An arginine on a loop of the target, a bacterial AMMECR1 domain-containing protein, marks the site bound by this nanobody. Nearby lie a few strands and a helix that offers both acidic and nonpolar side chains. The structures are computer models, and every gain or loss in binding is a prediction rather than a measurement.

Target sequence: MQGKQEDAYVALARRTVEEYVRTGRQIPVPDDLPEEMYEERAGAFVSIKIKIKPAEVATDGNNYNAQSESSLRLRGCIGTIRAVQSCIAQEIIHNAVSAAVKDPRFEPIVREELDRLVISVDILGDMEPIQSEAQLDVARYGVVVTNGYRRGLLLPNLEGVDTVEEQVAIAKQKAGIGLQEDVQMERFEVVRHS

Starting nanobody: EVQLQASGGGLVQAGGSLRLSCAASGSNIRVFGWAWYRQSPGKERELVAKSVAKLIRLADSVKGRFTISNDAAKNTVDLQMNSLKPEDTAVYYCNALAATIDSVPDGADNVWGQGTQVTVSS

Here is the predicted structure of the unmutated complex.
Amino acid sequence: MQGKQEDAYVALARRTVEEYVRTGRQIPVPDDLPEEMYEERAGAFVSIKIKIKPAEVATDGNNYNAQSESSLRLRGCIGTIRAVQSCIAQEIIHNAVSAAVKDPRFEPIVREELDRLVISVDILGDMEPIQSEAQLDVARYGVVVTNGYRRGLLLPNLEGVDTVEEQVAIAKQKAGIGLQEDVQMERFEVVRHS
Amino acid sequence: EVQLQASGGGLVQAGGSLRLSCAASGSNIRVFGWAWYRQSPGKERELVAKSVAKLIRLADSVKGRFTISNDAAKNTVDLQMNSLKPEDTAVYYCNALAATIDSVPDGADNVWGQGTQVTVSS
Repeated sequence: MQGKQEDAYVALARRTVEEYVRTGRQIPVPDDLPEEMYEERAGAFVSIKIKIKPAEVATDGNNYNAQSESSLRLRGCIGTIRAVQSCIAQEIIHNAVSAAVKDPRFEPIVREELDRLVISVDILGDMEPIQSEAQLDVARYGVVVTNGYRRGLLLPNLEGVDTVEEQVAIAKQKAGIGLQEDVQMERFEVVRHS
Repeated sequence: EVQLQASGGGLVQAGGSLRLSCAASGSNIRVFGWAWYRQSPGKERELVAKSVAKLIRLADSVKGRFTISNDAAKNTVDLQMNSLKPEDTAVYYCNALAATIDSVPDGADNVWGQGTQVTVSS
């Protein structure tokens, strides 16, 4: 366990969250990152989950003796579909701050939570137009569906999304597009750092 | 934050029925899919039923006996279990695929409820 090092993308996000929560200051881009983080641009999602203590899982009266080992809960997730910043490092830093304190679904992260955070960073590849669902794969590709100004996205490799039909249907619902309405579709790959 | 609360488990005689319910709570949450899984001692967790964007799938072992339904306005899912057999004895877990409504936080993740015991006696 102690022989594993944290992924450089995750480490940058963690460092950013910790500094911002402790001081209110967003870090400048460090000089110790992989070269691609300075040289390339991409959309990025920073996802923050929090470890739930066993007592918190077991307190509702419905969980007798068969508790799930999954004790993680979503704590914040903010990202960009296309690069907005000058490089991947800046994209991660800005989105890490936003995931930590600007996600409207959650209160800002507080200092006492920092050592329970589990962070992942998704780097999005370029969007490719496609002609049919046959060009999708729920494990490999995310999908973007568009009808006019309505646009919805779903990431690949989501537990519980087992078919392309499900993936496209959810993306449509996120965009307010009816399931029977025609859409333009794009696919993209994601590299997850966790 | 998103939390799931499951209820409806218990002890029932073979041939009987139970209705499990699961509710998602949280602000600005939208649930796109629901699933029920179960796990018996010594076995891996298995899918029982799922409802994702109105697409329904049931495990072969429960077809004709179980029905999944959801209420989007209440953010709830139910599993109606009829003609229960001792083999249905397990801890049942609900799962929701949830995301925000707006486009900025496009992440989605599975949220798990606590398990609820169903015991079917012969």

Residues are numbered sequentially along each chain, not by an antibody scheme. At the start, the binder's CDR3 residue Thr100 rests against that target arginine, Arg105. CDR1 lies on target helix residues Ile170, Gln173 and Lys174, while CDR2 forms salt bridges with target Asp162 and Glu166. Each variant is built on the best design so far and compared with it.

Ser27Phe, in CDR1, is predicted to leave binding about the same. Neither the serine nor the much larger phenylalanine keeps steady contact with the target, so the aromatic ring apparently finds nothing to bury itself against. The starting design stays in place.

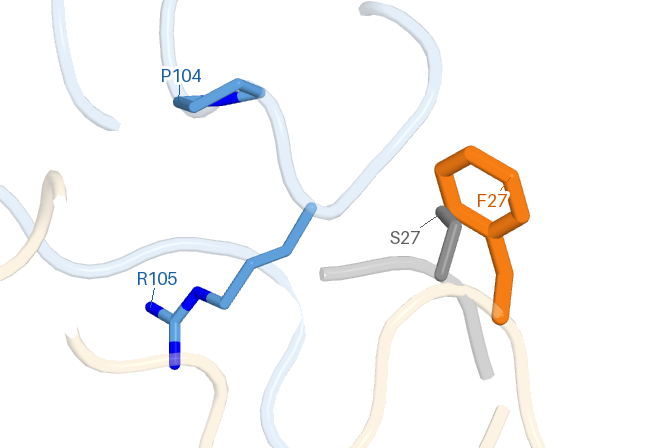
Ser27Phe is shown with target Pro104 and Arg105, with the old side chain in gray, the new one in orange and target residues in blue. Throughout, dashed lines are the polar contacts of just the one model drawn; only those that persist from model to model count as bonds in the text.

Thr100Ala, in CDR3, is predicted to strengthen binding. Threonine packs against target Arg105, whereas alanine reaches both Arg105 and Pro104. Binder Asn28 and Ile29 also settle onto these target residues, and the backbone of binder Gly107 gains a hydrogen bond to Arg105. Trimming the branched side chain probably lets CDR1 and CDR3 close around the target loop. This becomes the best design so far.

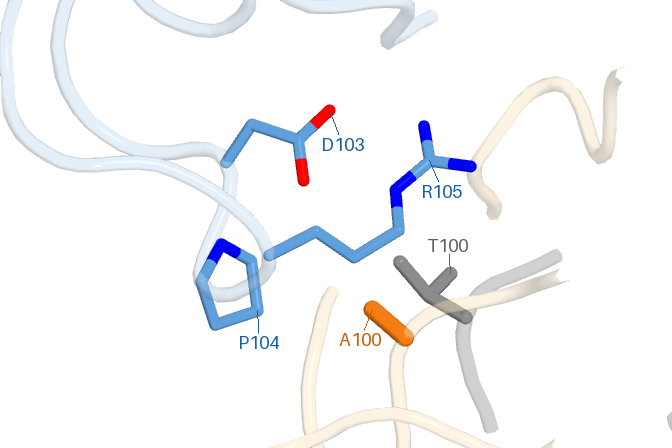
Thr100Ala is shown with target Asp103, Pro104 and Arg105.

The CDR1 variant Phe32Gln is predicted to bind worse. Phenylalanine lies across target Ile170, Gln173 and Lys174. Glutamine still touches Ile170 and Lys174 and hydrogen bonds to Gln173, but the pose shifts, and binder Asn28 and Ala100 leave target Pro104. A polar amide may be a poor cover for this partly nonpolar helix face, even with the added bond. Phe32 stays.

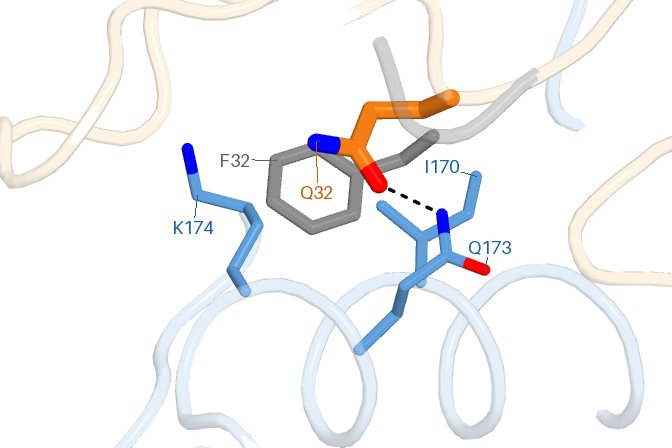
Phe32Gln is shown with target Ile170, Gln173 and Lys174.

Asn110Lys, in CDR3, is predicted to weaken binding. Asparagine hydrogen bonds to the backbone of target Glu159. Lysine might look a natural partner for glutamate, yet it only leans on it and forms no salt bridge. The pose moves, and binder Asn28, Ile29 and Gly107 lose contacts with target Pro104 or Arg105. The short amide seems the better fit, and it is retained.

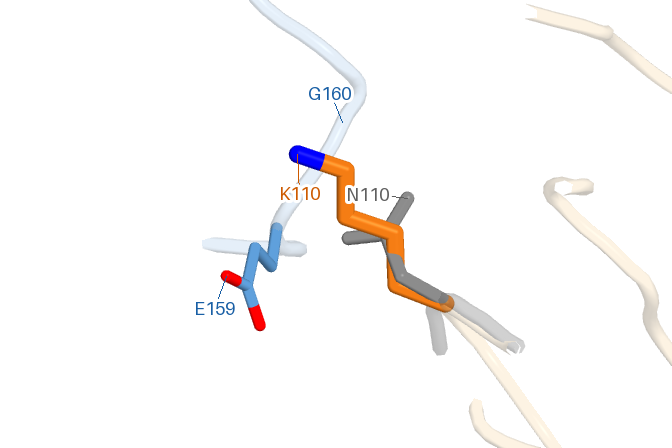
Asn110Lys is shown with target Glu159 and Gly160, with the old binder laid onto the new pose.

With Ala99Phe, Ala100Glu and Gly107Trp together in CDR3, the nanobody is predicted to bind worse. Phe99 packs against target Lys174, but Glu100 keeps only the Arg105 contact and loses Pro104. Gly107 hydrogen bonds through its backbone to target Cys77 and Arg105, whereas tryptophan has no steady contact at all. The pose shifts, perhaps because the loop cannot accommodate so much bulk. No single substitution can be blamed, and none is kept.

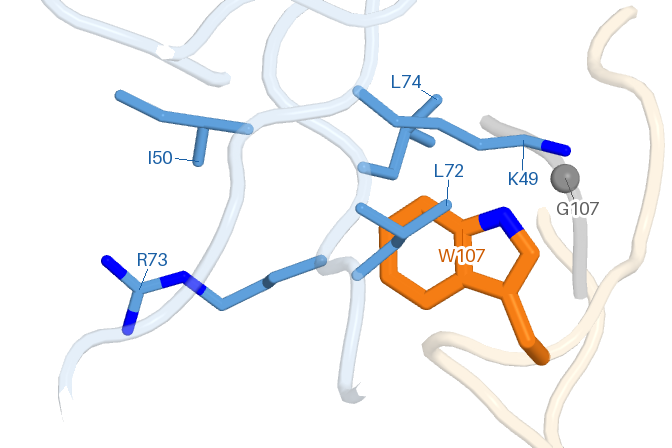
Gly107Trp is shown with target Lys49, Ile50, Leu72, Arg73 and Leu74, with the old binder laid onto the new pose.

Lys50Ser, in CDR2, is predicted to weaken binding greatly. The lysine forms salt bridges with target Asp162 and Glu166 and hydrogen bonds to the backbone of Gly160. With serine, the complex cannot be modelled reliably, so its contacts are uncertain. A short, neutral side chain presumably lacks both the reach and the charge for this acidic patch. Lys50 remains.

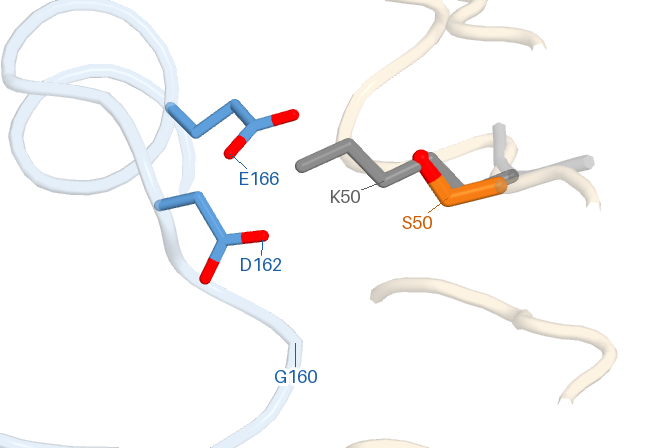
Lys50Ser is shown with target Gly160, Asp162 and Glu166.

Phe32Leu is predicted to bind far better. Leucine covers the same target residues as phenylalanine, Ile170, Gln173 and Lys174, and binder Ala53 now reaches target Leu179. The contacts alone hardly explain so large a gain. Taken with the glutamine variant, the result suggests that this spot suits a nonpolar side chain, and that a compact one seats better than a flat ring. This is now the best design so far.

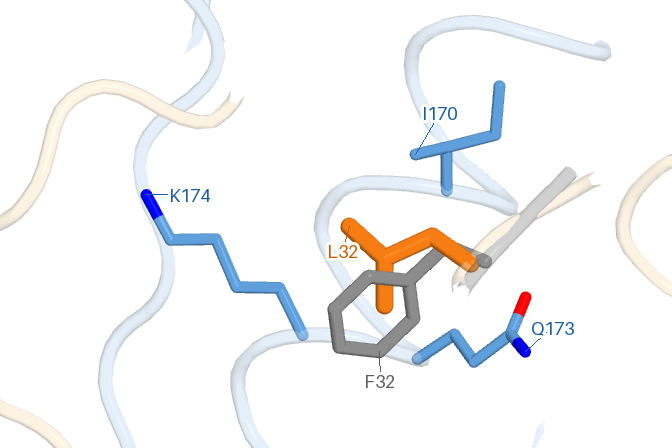
Phe32Leu is shown with target Ile170, Gln173 and Lys174.

Leu55Ile, in CDR2, makes no appreciable difference to predicted binding. Leucine rests on target Glu166, and isoleucine on both Glu165 and Glu166, while binder Ala53 loses touch with target Leu179. The two isomers seem about equally able to lie along the glutamate side chains. Leucine stays.

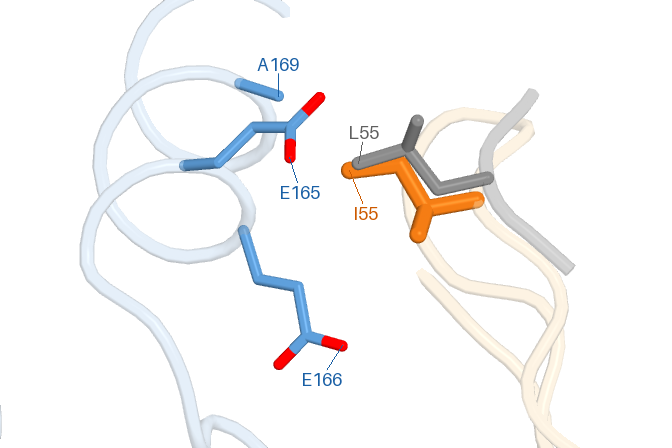
Leu55Ile is shown with target Glu165, Glu166 and Ala169.

Combining Leu32Pro in CDR1 with Asp106Asn and Gly107Asn in CDR3 is predicted to weaken binding sharply. Proline holds on to target Gln173 but not Ile170 or Lys174. Binder Asp106 forms salt bridges with target Arg105 and Lys174, whereas the neutral asparagine moves over to target Phe45 and Cys77. Asn107 lacks the glycine's backbone bonds, and the whole pose shifts. Any of these losses could matter, and the set is discarded.

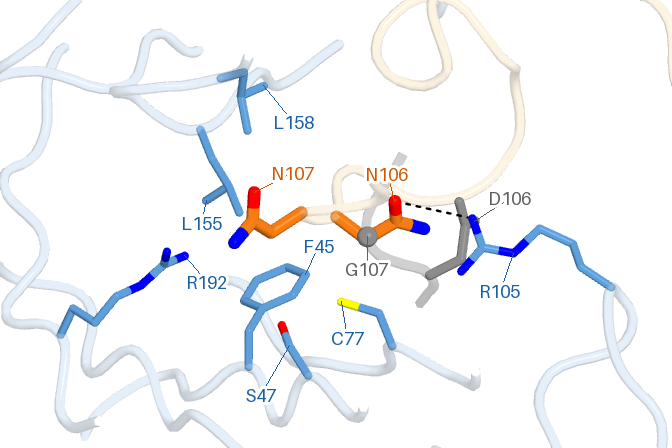
Asp106Asn and Gly107Asn are shown with target Phe45, Cys77, Arg105 and Leu155, with the old binder laid onto the new pose.

The variant carrying Leu32Phe, Ala100Leu and Gly107Leu is predicted to bind much worse. Leu107 finds nonpolar partners in target Phe45 and Leu155 but gives up the backbone bonds to Cys77 and Arg105. Leu100 loses target Pro104, and binder Asn28 and Ile29 come away from that loop. Phe32 keeps the helix contacts, but it undoes a favorable substitution, so the CDR3 leucines cannot be assigned the whole loss. The best design so far is unchanged.

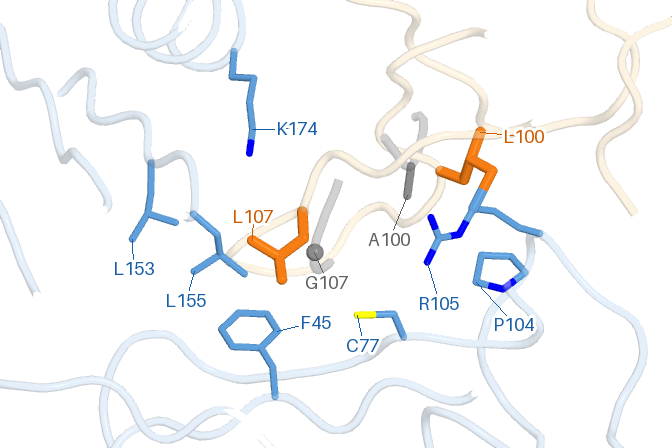
Gly107Leu and Ala100Leu are shown with target Phe45, Cys77, Pro104, Arg105 and Leu155.

Lys54Gln in CDR2, made with Ala99Tyr and Ala100Tyr in CDR3, is predicted to weaken binding by a wide margin. Gln54 lies against target Leu179, which lysine only grazes, and Tyr99 keeps the contact with target Lys174. Tyr100 loses target Pro104, however, and the shifted pose takes binder Glu1 and Val2 off target Phe106. Crowding by the adjacent rings is a plausible cause. None of these is carried forward.

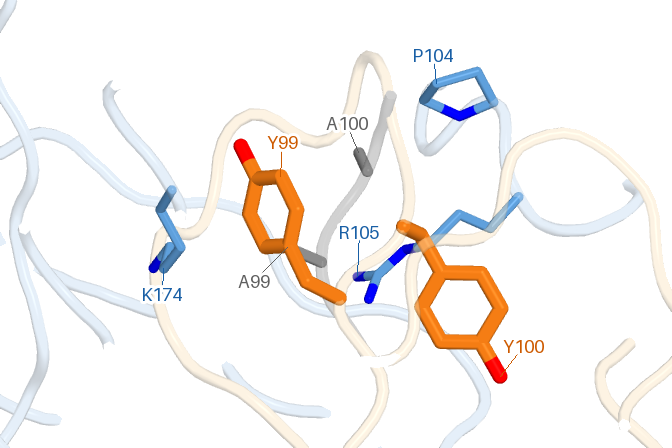
Ala99Tyr and Ala100Tyr are shown with target Pro104, Arg105 and Lys174.

A CDR3 bearing Ala99Gly, Pro105Phe and Asp106Gly is predicted to bind worse. Gly99 loses contact with target Lys174, while binder Phe105 keeps the proline's backbone hydrogen bond to target Gly79. Gly106 retains a backbone bond to Lys174 but cannot form the aspartate's salt bridges. The missing charge or a more flexible loop may be responsible, and the variant is set aside.

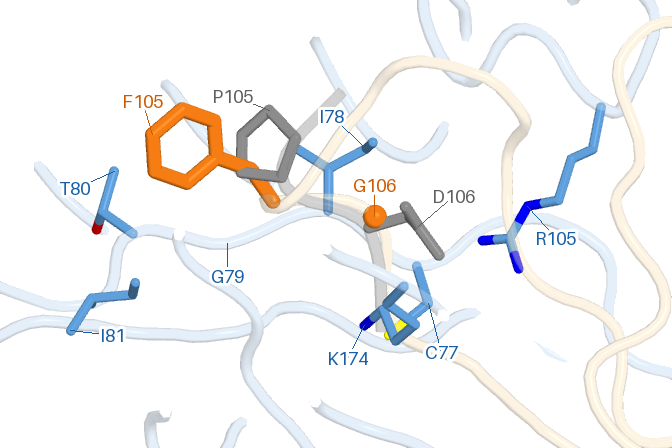
Asp106Gly and Pro105Phe are shown with target Cys77, Gly79, Ile81, Arg105 and Lys174.

Predicted binding is essentially unchanged by Ala53Gly, in CDR2. The alanine methyl touches target Ala169 and Leu179, while glycine merely brushes Gln173. That small nonpolar contact seems to contribute little. Alanine is kept.

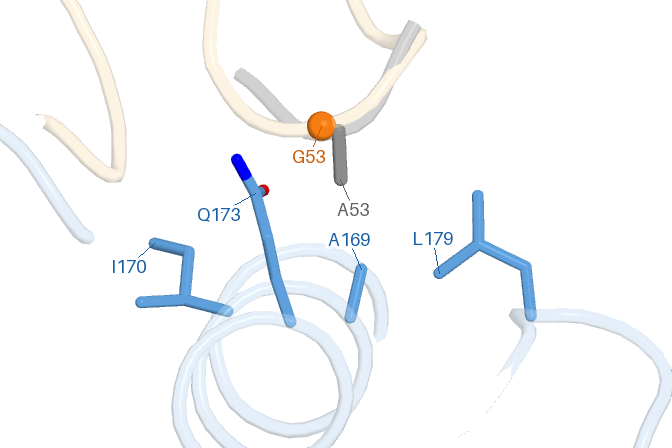
Ala53Gly is shown with target Ala169, Ile170, Gln173 and Leu179.

Lys54Ser in CDR2, together with Pro105Phe and Ala108Ile in CDR3, is predicted to strengthen binding. Ser54, like the lysine, scarcely reaches target Leu179. Binder Phe105 keeps the backbone bond to target Gly79 and adds packing against Ile81. Position 108 trades alanine's contact with target Lys174 for isoleucine's with Leu154. The new nonpolar pairings are a likely source of the gain, though no substitution is isolated, and Pro105Phe also appears in a variant predicted to bind worse. All three enter the best design so far.

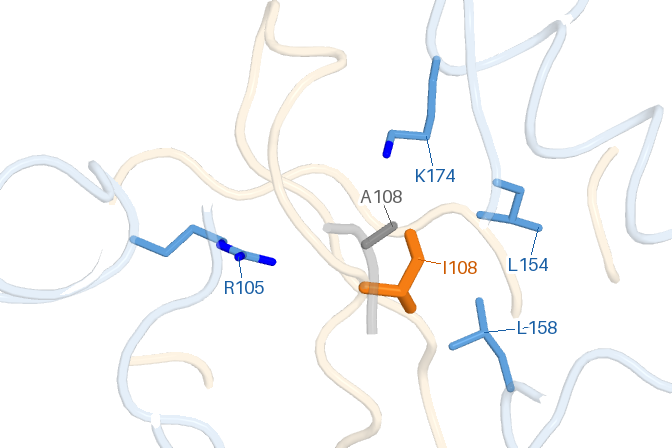
Ala108Ile is shown with target Arg105, Leu154, Leu158 and Lys174.

On this new background, Leu55Ile is predicted to bind about equally well. Both side chains rest on target Glu165 and Glu166, so the position again appears indifferent to where the chain branches. Leu55 remains.

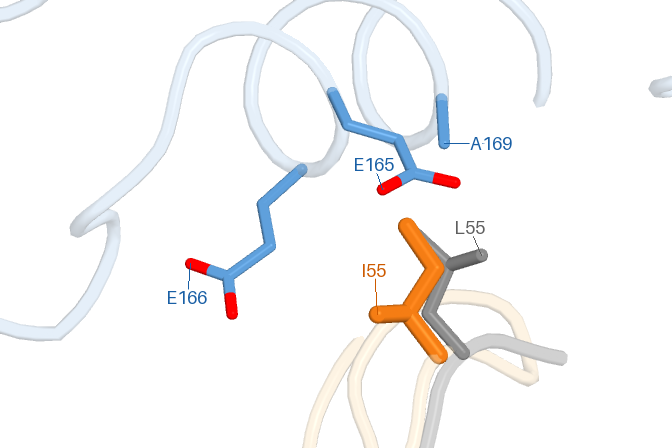
Leu55Ile is shown with target Glu165, Glu166 and Ala169.

Arg30Ile in CDR1, with Ala99Gly and Ser103Ile in CDR3, is predicted neither to strengthen nor to weaken binding noticeably. Ile30 loses the arginine's hydrogen bond to the backbone of target Gln173, and position 99 stays at the fringe of target Arg105. Ile103 packs against target Ile78 and Pro104, where serine makes little contact with anything. Gains and losses may cancel, or each may be small. The set is not adopted.

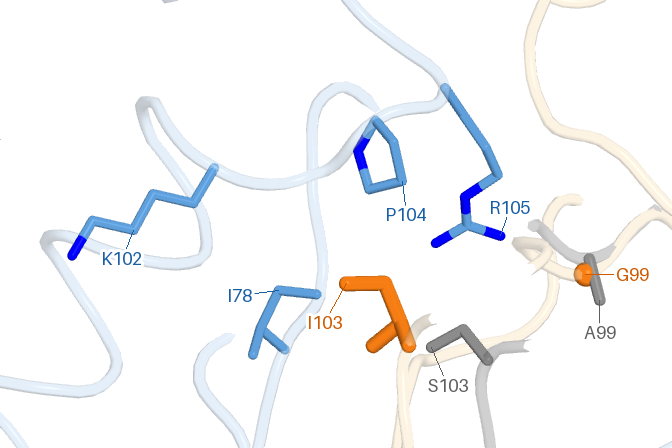
Ser103Ile and Ala99Gly are shown with target Ile78, Lys102, Pro104 and Arg105.

With Ala53Gly in CDR2 and Ala100Pro and Asn110Leu in CDR3, the design is predicted to bind worse. Gly53 loosens its contact with target Leu179, and Pro100 loses target Pro104. Leu110 lies against target Glu159 and Gly160 without the asparagine's hydrogen bond, and binder Phe105 loses its backbone bond to target Gly79. Since Ala53Gly alone is neutral on an earlier background, the CDR3 substitutions are the likelier cause. The variant is dropped.

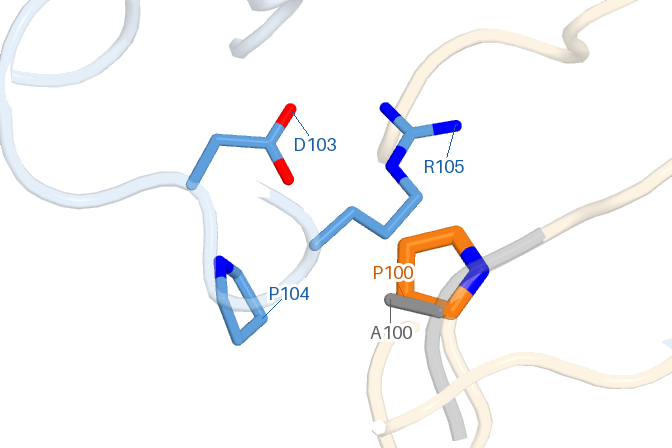
Ala100Pro is shown with target Asp103, Pro104 and Arg105.

The best design overall carries Phe32Leu, Lys54Ser, Thr100Ala, Pro105Phe and Ala108Ile. It is predicted to bind far better than the starting nanobody, and its interface is modelled with confidence.

Final nanobody: EVQLQASGGGLVQAGGSLRLSCAASGSNIRVLGWAWYRQSPGKERELVAKSVASLIRLADSVKGRFTISNDAAKNTVDLQMNSLKPEDTAVYYCNALAAAIDSVFDGIDNVWGQGTQVTVSS

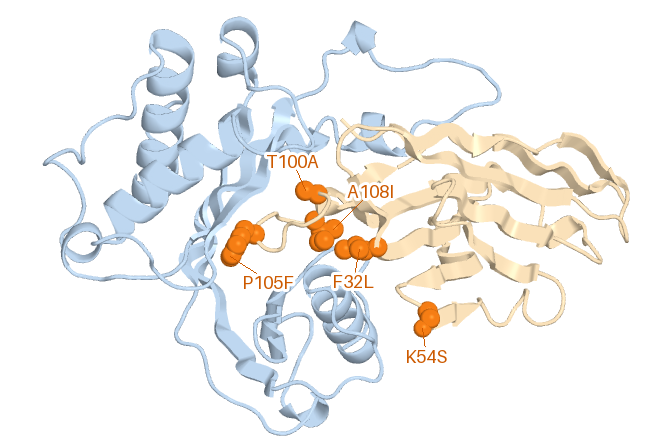
The whole final complex is shown with the target in pale blue, the binder in pale orange and the side chains that differ from the start as orange spheres.

For this target, the predictions most clearly favor a long, positive side chain at binder position 50 facing target Asp162 and Glu166, a compact nonpolar one at 32 on the helix, and a small one at 100 against target Pro104 and Arg105. Lysine, leucine and alanine fill these roles. Asparagine at 110 is also favored, probably for its bond to the backbone of target Glu159.

On evidence from combined substitutions only, the predictions favor keeping binder Asp106 beside target Arg105 and Gly107 against the Cys77 strand, with larger nonpolar residues at binder positions 105 and 108 reaching target Ile81 and Leu154. Binder positions 27, 53 and 55 tolerate the substitutions tried. The predictions argue against removing the charge at 50, placing a polar residue at 32, adding bulk at 100 or 107, and trading hydrogen bonds to the target's backbone for extra side-chain packing in CDR3.